# Nanobody variants against a Malvaceae TF-B3 domain-containing protein

Target, a TF-B3 domain-containing protein from Malvaceae: MASFTKELSEVDAKKQMAIPSNFVEHLPSHGGGNTIYLPVVDVDGKVWRFGYYTRSGENSQYPKPVFQGDWHQFVKAKKLVAGDQIIFRIERDAAGHERYTIAAQKPTKLFGHVLDWGKEF

Starting nanobody (VHH): EVQLVESGGGLVKPGGSLRLSCAASGFTVSNYNLAWFRQAPGKEREFVSKILTPGLTEYADSVKGRFTISRDNAKNSLYLQMNSLRAEDTAVYYCARQVPGEVYLEYIWGQGTLVTVSS

The predicted pose of the binder on its target:
């Protein structure tokens, strides 16, 4: 099972979320650099269709793959802001069925430092 | 037209080895995550091995250390080297290309090749 955890930047929360570069190898190939839509299930069982986009063509040496599409609606629905955290997972059962899941967490801070992350939602 | 054609199945004694091949057409193998699955009689199809586009490999626990997935980009082909075969490895083996589905990731399947491990 592969996963990443990311503390959201202002850009992640307001526009589109940059995918950690070391996680991109676990996602489907674009086969041509266009947007593909991934079904992503949240803690409540709602399926979001995240647009998985990366640049193609002559500037491909700087690929910054992002989630877009339903990403913005997910952020709004979960009331996420910069400094909140998400956990994205690829889950596989014993039969080999794979799906993407996402959860969010709010920080518990003391004197500007994150002490812990809250329950997944 | 996307096609996956498996070959190399057959009858082999326990402890033996077999190499499965999968010839792909209609797409470039290095651009997609590819997998082997198997289905034993009376059972559900189960995951065996997966190779990701950059070359990272994954294996089911039941085959780790015995099976090796690989690909040859020049021949546009996927392989499964199966060593130390056991009776419980008897199954139809399927080559597969991963695609997104409605909720789960899905696969485009080949026709399968039968591997029988028997004395």
């Amino acid at each position: 099972m592969a996963s990443f955890t990311k503390e959201l930047s202002e850009v992640d929360a307001k526009k589109q979320m940059a995918i950690p570069s070391n996680f991109v190898e676990h996602l489907p190939s674009h086969g041509g650099g266009n947007t593909i839509y991934l079904p992503v299930v949240d803690v409540d069982g709602k399926v979001w269709r995240f647009g998985y986009y990366t640049r193609s063509g002559e500037n491909s040496q700087y690929p910054k793959p992002v989630f877009q599409g339903d990403w913005h609606q997910f952020v709004k629905a979960k009331k996420l802001v910069a400094g909140d955290q998400i956990i994205f997972r690829i889950e596989r059962d014993a039969a080999g069925h794979e799906r993407y899941t996402i959860a969010a967490q709010k920080p518990t801070k003391l004197f500007g430092h994150v002490l812990d992350w809250g329950k997944e939602f | 037209e996307v096609q996956l054609v498996e070959s190399g199945g057959g009858l082999v004694k326990p402890g033996g080895s077999l190499r499965l091949s999968c010839a792909a057409s209609g797409f470039t193998v290095s651009n997609y995550n590819l997998a082997w699955f198997r289905q034993a009689p009376g059972k559900e199809r189960e995951f065996v091995s997966k190779i990701l586009t950059p070359g990272l490999t994954e294996y089911a626990d039941s085959v780790k250390g015995r099976f090796t997935i690989s690909r040859d980009n020049a021949k546009n082909s996927l392989y499964l080297q199966m060593n130390s075969l056991r009776a419980e490895d008897t199954a139809v083996y399927y080559c597969a290309r991963q695609v997104p589905g409605e909720v789960y990731l899905e696969y485009i399947w080949g026709q399968g090749t039968l591997v029988t491990v028997s004395s």

The site on the target comprises a helix end and the following loop (E25 to G31), strand residues including P39, V41, V47 and R49, and a strand-loop-strand segment from R92 to Y100. Numbering is sequential along each chain and follows no antibody convention.

All structures and effects come from computational prediction of the interface, not from measurement. Each variant is compared with the parent sequence, meaning the best design up to that point.

## 1. L52K

L52 in the binder's CDR2 rests against target H26. Its mutation to lysine is predicted to be neutral, and the parent sequence is retained. The variant cannot be placed reliably on the target, so contacts do not explain the tolerance.

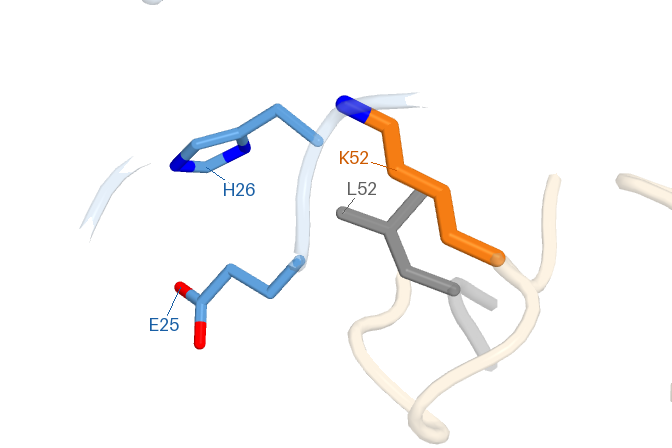
L52K beside target E25 and H26, with the old side chain in gray, the new one in orange and target residues in blue. Dashes in these pictures mark polar contacts in a single prediction; only those that persist from model to model count as bonds in the text.

## 2. Y107K

Lysine replaces Y107, a CDR3 residue that only grazes target E98. The variant ranks lower, and its binding geometry is uncertain. A positive charge near E98 might seem complementary, but the tyrosine may matter more as a support for the binder's own loop.

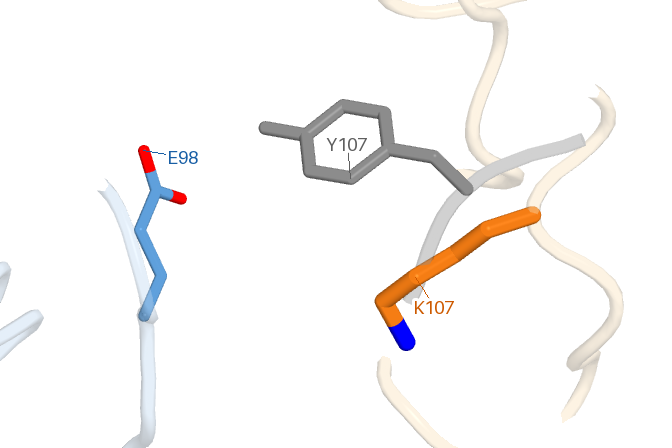
Y107K superimposed on the parent pose, with target E98.

## 3. Y104I

The ring of CDR3 residue Y104 lies against target H97 and R99. With isoleucine in its place, predicted binding is reduced. No dependable arrangement of the complex emerges, although a shorter, β-branched side chain would plausibly cover these two residues less well than a flat ring.

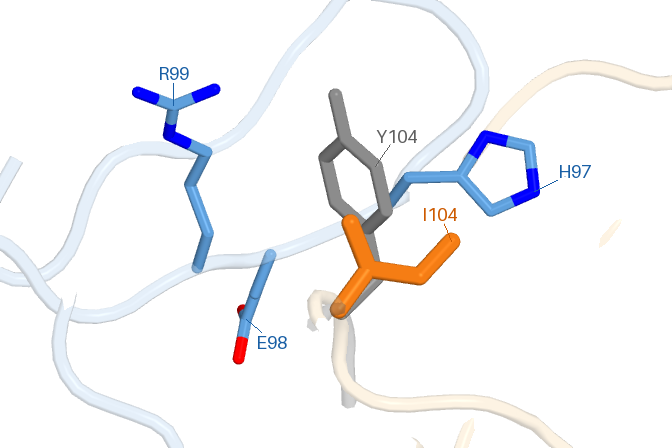
Y104I with target H97, E98 and R99.

## 4. G101A

This mutation adds a methyl group to G101 in CDR3, which makes marginal contact with target P39 and R49. It is predicted to be deleterious. The new contacts are unresolved, but the loop may need a backbone conformation that glycine adopts more easily than other residues.

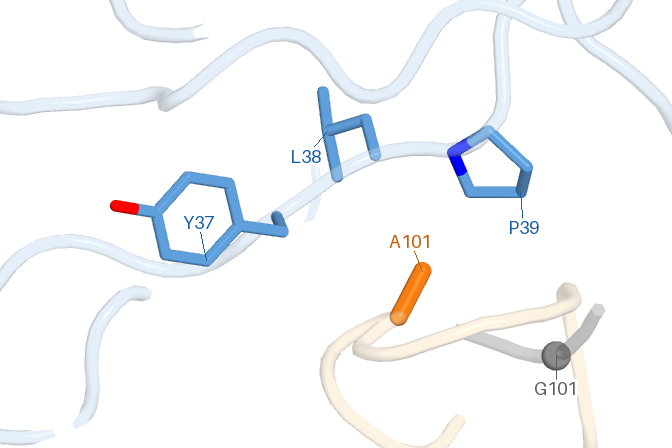
G101A overlaid on the parent pose, near target Y37, L38 and P39.

## 5. E102A

Binder E102, in CDR3, hydrogen-bonds to target R49 through its backbone. Truncation to alanine is expected to reduce affinity, and the binder's position becomes uncertain. Alanine keeps the same backbone groups, so that bond alone does not explain the result. The carboxylate may add a longer-range attraction to the arginine.

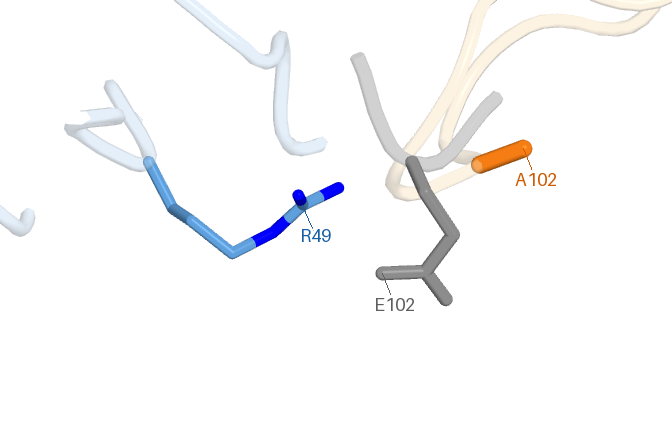
E102A placed on the parent pose, with target R49.

## 6. L56R

L56 in CDR2 sits against E25 of the target helix. Predicted binding is essentially unchanged with arginine, and the mutation is not carried forward.

The arginine forms a salt bridge with target E25, and binder E58 no longer lies near the like charge of target E98. Both changes look favorable, but the cost of desolvating and ordering a flexible, charged side chain may cancel them.

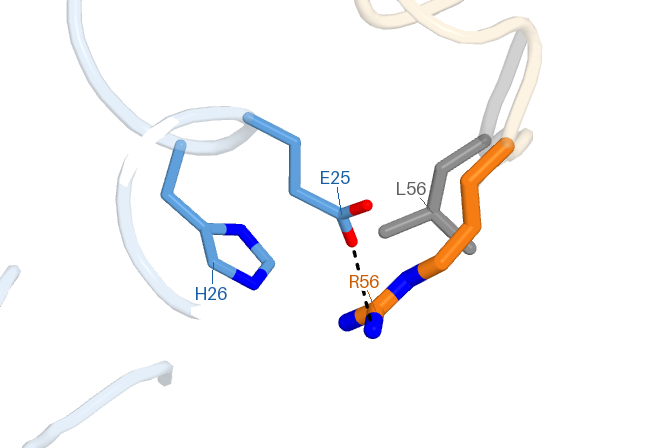
L56R with target E25 and H26.

## 7. G101Q

Glutamine introduces a long polar side chain where binder G101 skims target P39 and R49. This variant ranks below the parent sequence and has no well-defined placement. Its hydrogen-bonding capacity apparently does not make up for the loss of glycine's small size or flexibility.

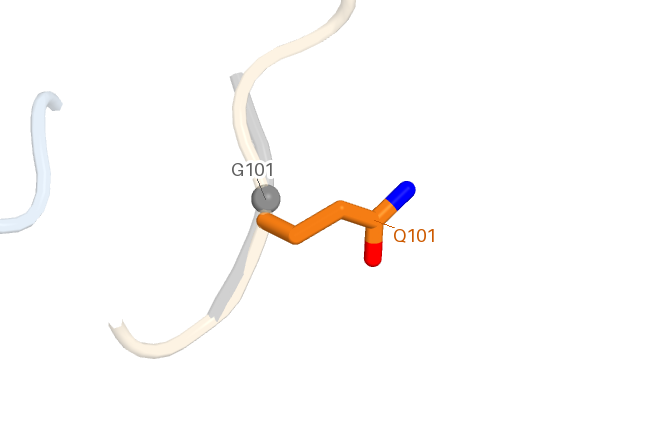
G101Q, with no target residue near enough to be drawn.

## 8. Q98Y

In CDR3, binder Q98 makes a hydrogen bond to target E98. Exchanging it for tyrosine reduces predicted binding. The modelled complex is too uncertain to inspect, but a bulky, rigid ring probably cannot put its hydroxyl where the glutamine amide meets the target.

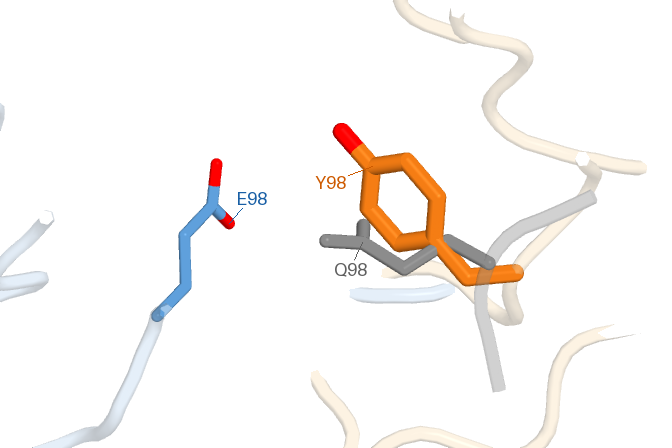
Binder Q98Y superimposed on the parent pose, with target E98.

## 9. Y104K

Here lysine takes the place of binder Y104, the ring that contacts target H97 and R99. The mutation is predicted to be deleterious, and no new contacts can be assigned with confidence. A thin, flexible chain may be a poor substitute for the ring's surface, and its charge could be unwelcome beside target R99.

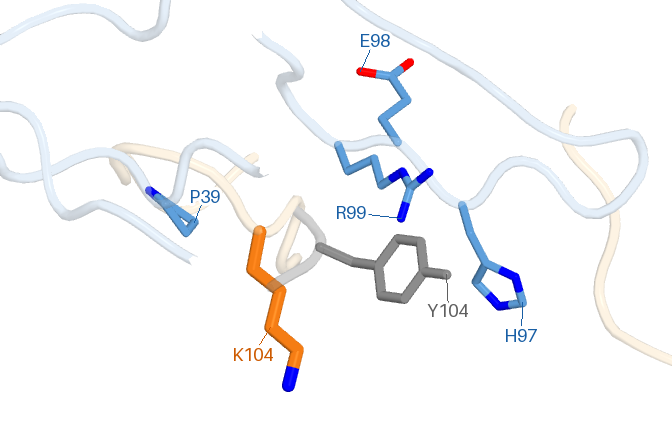
Y104K overlaid on the parent pose, with target P39, H97, E98 and R99.

## 10. Y107N

Binder Y107, at the fringe of target E98, becomes a small, neutral asparagine. Affinity is expected to fall. The binding mode is unresolved, but losses with both lysine and asparagine suggest that the aromatic side chain contributes more than its slight target contact implies.

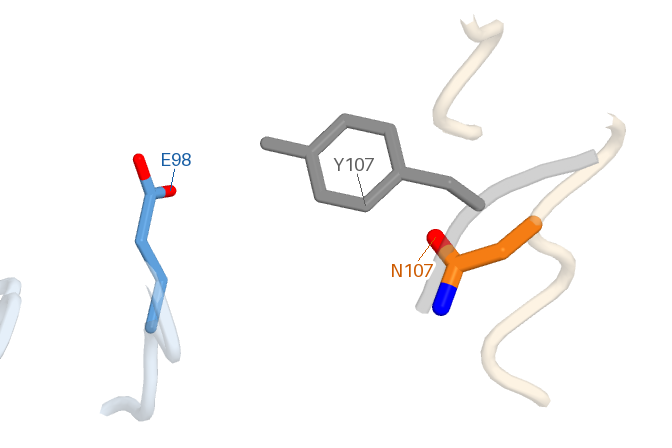
Y107N placed on the parent pose, beside target E98.

## 11. N33W

N33 in CDR1 lightly touches target H26, L27 and P28, where the helix gives way to a loop. The tryptophan variant ranks lower and yields no trustworthy geometry. An indole may be too large for the space between CDR1 and this stretch of the target.

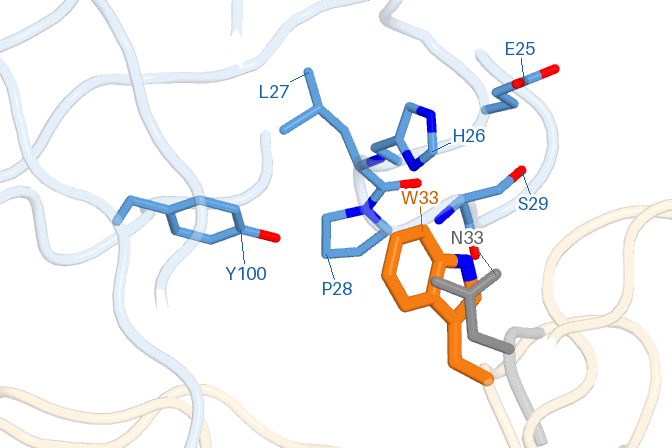
N33W with target E25, H26, L27, P28, S29 and Y100.

## 12. G101V

Valine puts a branched hydrophobic group at binder G101, on the edge of target P39 and R49. Predicted binding is reduced, with the complex poorly defined. Since alanine, glutamine and valine all rank below glycine, the likely problem is having any side chain here, whether through crowding or backbone strain.

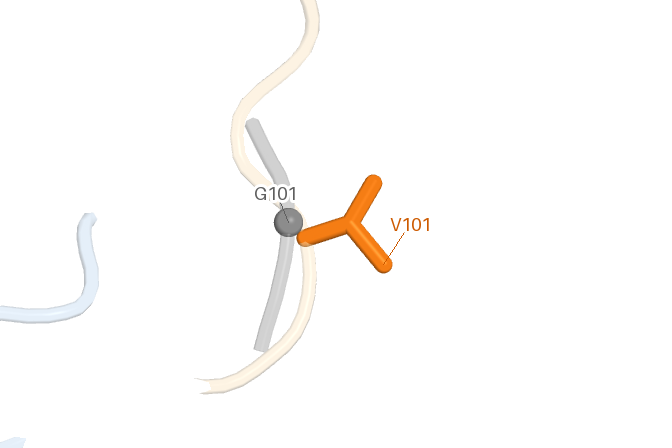
G101V, with no target residue within drawing distance.

## 13. Y104P

Proline is substituted for binder Y104, which leans on target H97 and R99. The change is expected to reduce affinity, and the variant has no reliable orientation on the target. Proline removes the flat contact surface and restricts the main chain, which could also disturb the neighboring backbone hydrogen bond between binder L105 and target E98.

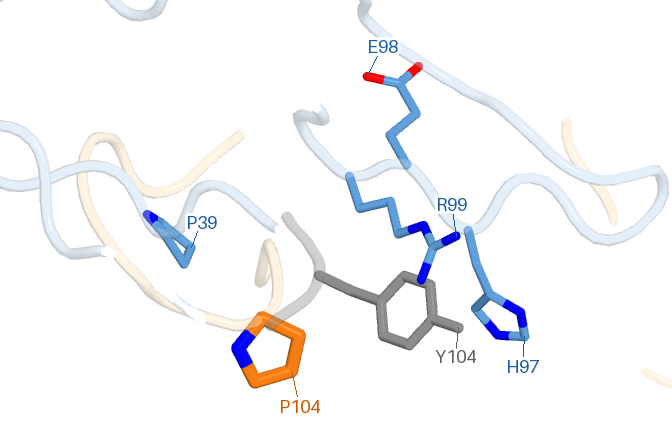
Y104P superimposed on the parent pose, with target P39, H97, E98 and R99.

## 14. V103M

V103 in CDR3 makes glancing contacts with target P39, V41, V47 and R99. Methionine is predicted to be neutral, so the starting nanobody remains the parent sequence.

The longer side chain settles against target V47, and binder framework residue F37 gains contact with target G96. This extra packing may be offset by the cost of immobilizing a flexible methionine.

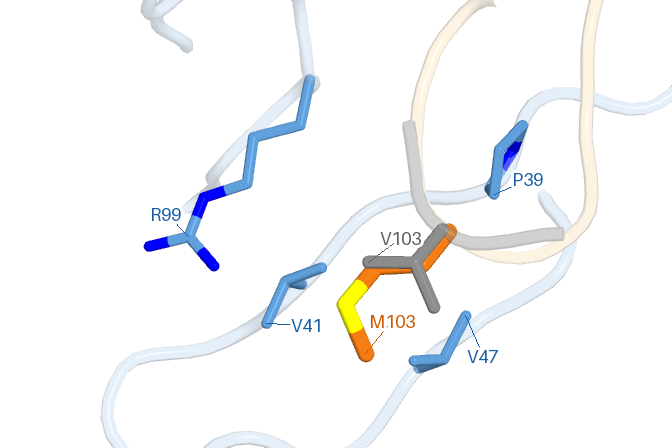
V103M with target P39, V41, V47 and R99.

## 15. N33H

Histidine replaces binder N33, which only brushes target H26, L27 and P28. The mutation is predicted to be beneficial and enters the parent sequence.

H33 forms a hydrogen bond to the backbone of target H26. Helix ends often leave carbonyl groups without partners, and an imidazole reaches slightly farther than an asparagine amide. It probably spans the gap without the bulk of tryptophan.

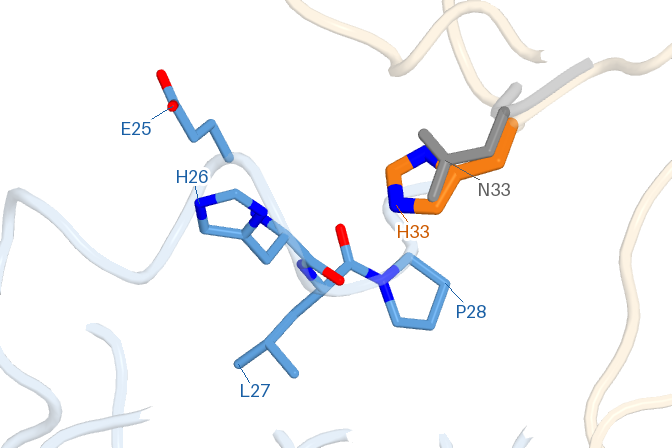
N33H with target E25, H26, L27 and P28.

## 16. H33K

Binder H33, hydrogen-bonded to the main chain of target H26, is changed to lysine. The variant ranks lower than its parent, and histidine stays. The lysine's contacts cannot be established. It can also donate hydrogen bonds, so the preference may reflect histidine's compact, rigid shape or the cost of partly burying a charge.

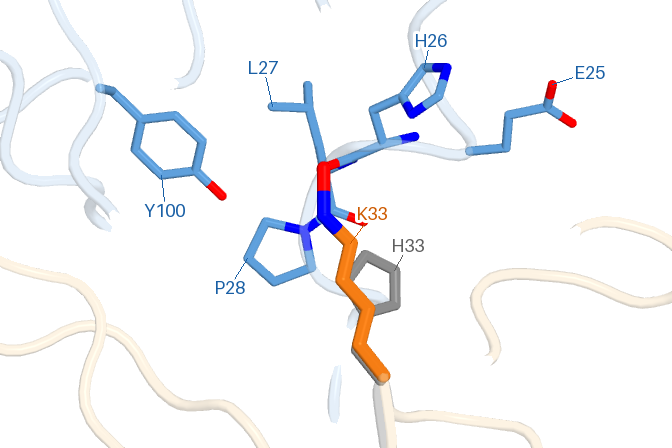
H33K with target E25, H26, L27, P28 and Y100.

## 17. P100I

P100 in the binder's CDR3 contacts target P39. Isoleucine improves predicted binding and is carried forward with N33H.

I100 keeps the contact with target P39 and also reaches P28. Binder T53 regains a contact with target S29 that is also present in the starting design. The branched aliphatic side chain likely helps by filling the nonpolar space between the two target prolines, although releasing the backbone constraint of proline could contribute as well.

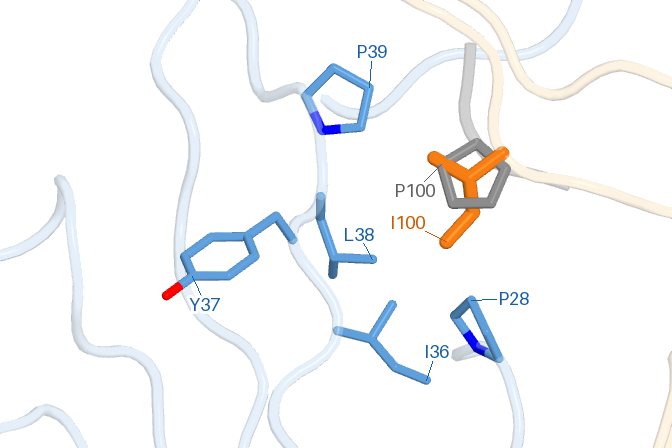
P100I with target P28, I36, Y37, L38 and P39.

## 18. Y104R

Arginine is introduced at binder Y104, whose ring lies on target H97 and R99. Predicted binding is greatly improved, and this variant becomes the parent sequence.

R104 preserves both contacts and adds a salt bridge with target D93. Elsewhere, binder N31 gains a backbone-to-backbone hydrogen bond with target H30 and packs against H30 and G31, while binder T53 loses its contact with target S29.

The flat guanidinium group can plausibly stand in for the tyrosine ring while delivering a charge to D93. Isoleucine and proline offer neither feature, and lysine has the charge but is shorter and lacks a planar group. Those three variants lack N33H and P100I, however, so the background may account for part of the difference.

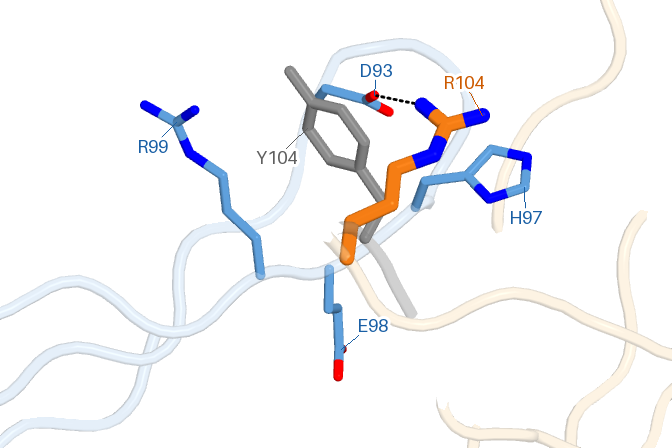
Y104R with target D93, H97, E98 and R99.

## Final design and target preferences

The best design is N33H/P100I/Y104R, which ranks far higher than the starting nanobody and has a confidently predicted interface.

Final sequence: EVQLVESGGGLVKPGGSLRLSCAASGFTVSNYHLAWFRQAPGKEREFVSKILTPGLTEYADSVKGRFTISRDNAKNSLYLQMNSLRAEDTAVYYCARQVIGEVRLEYIWGQGTLVTVSS

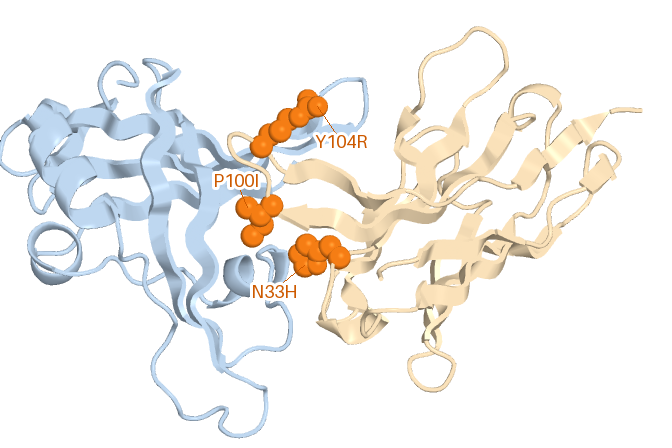
The whole final complex, with the target in pale blue, the binder in pale orange and the side chains of N33H/P100I/Y104R as orange spheres.

The predictions favor a binder whose CDR3 engages the target segment from R92 to Y100 through both packing and polar bonds. Binder position 104 is best served by arginine, which lies against target H97 and R99 and pairs with D93. Target E98 is a polar hub, taking a hydrogen bond from binder Q98, a salt bridge from K50 and a backbone hydrogen bond from L105, which also packs against target Y100. Binder F47 and E58 meet target R92, and binder F37 meets target G96. The roles of F37, F47, K50, E58 and L105 rest on modelled contacts alone, since none is varied.

Around the target's helix end and loop, the predictions favor a compact hydrogen-bonding ring at binder position 33, where histidine engages the backbone of target H26 and L27 in the final complex. At binder position 100 they favor a branched hydrophobic residue, with isoleucine touching target P28, H30 and P39. Binder N31 and Y32 add further contact with target H30.

Within the binder, the predictions argue for keeping Q98, G101, E102 and Y107, even though G101 and Y107 scarcely contact the target. They disfavor tryptophan or lysine at position 33 and, at least in the starting background, isoleucine, lysine or proline at 104. Positions 52, 56 and 103 each tolerate the one mutation tried, but an added salt bridge at 56 or extra packing at 103 brings no expected gain in affinity.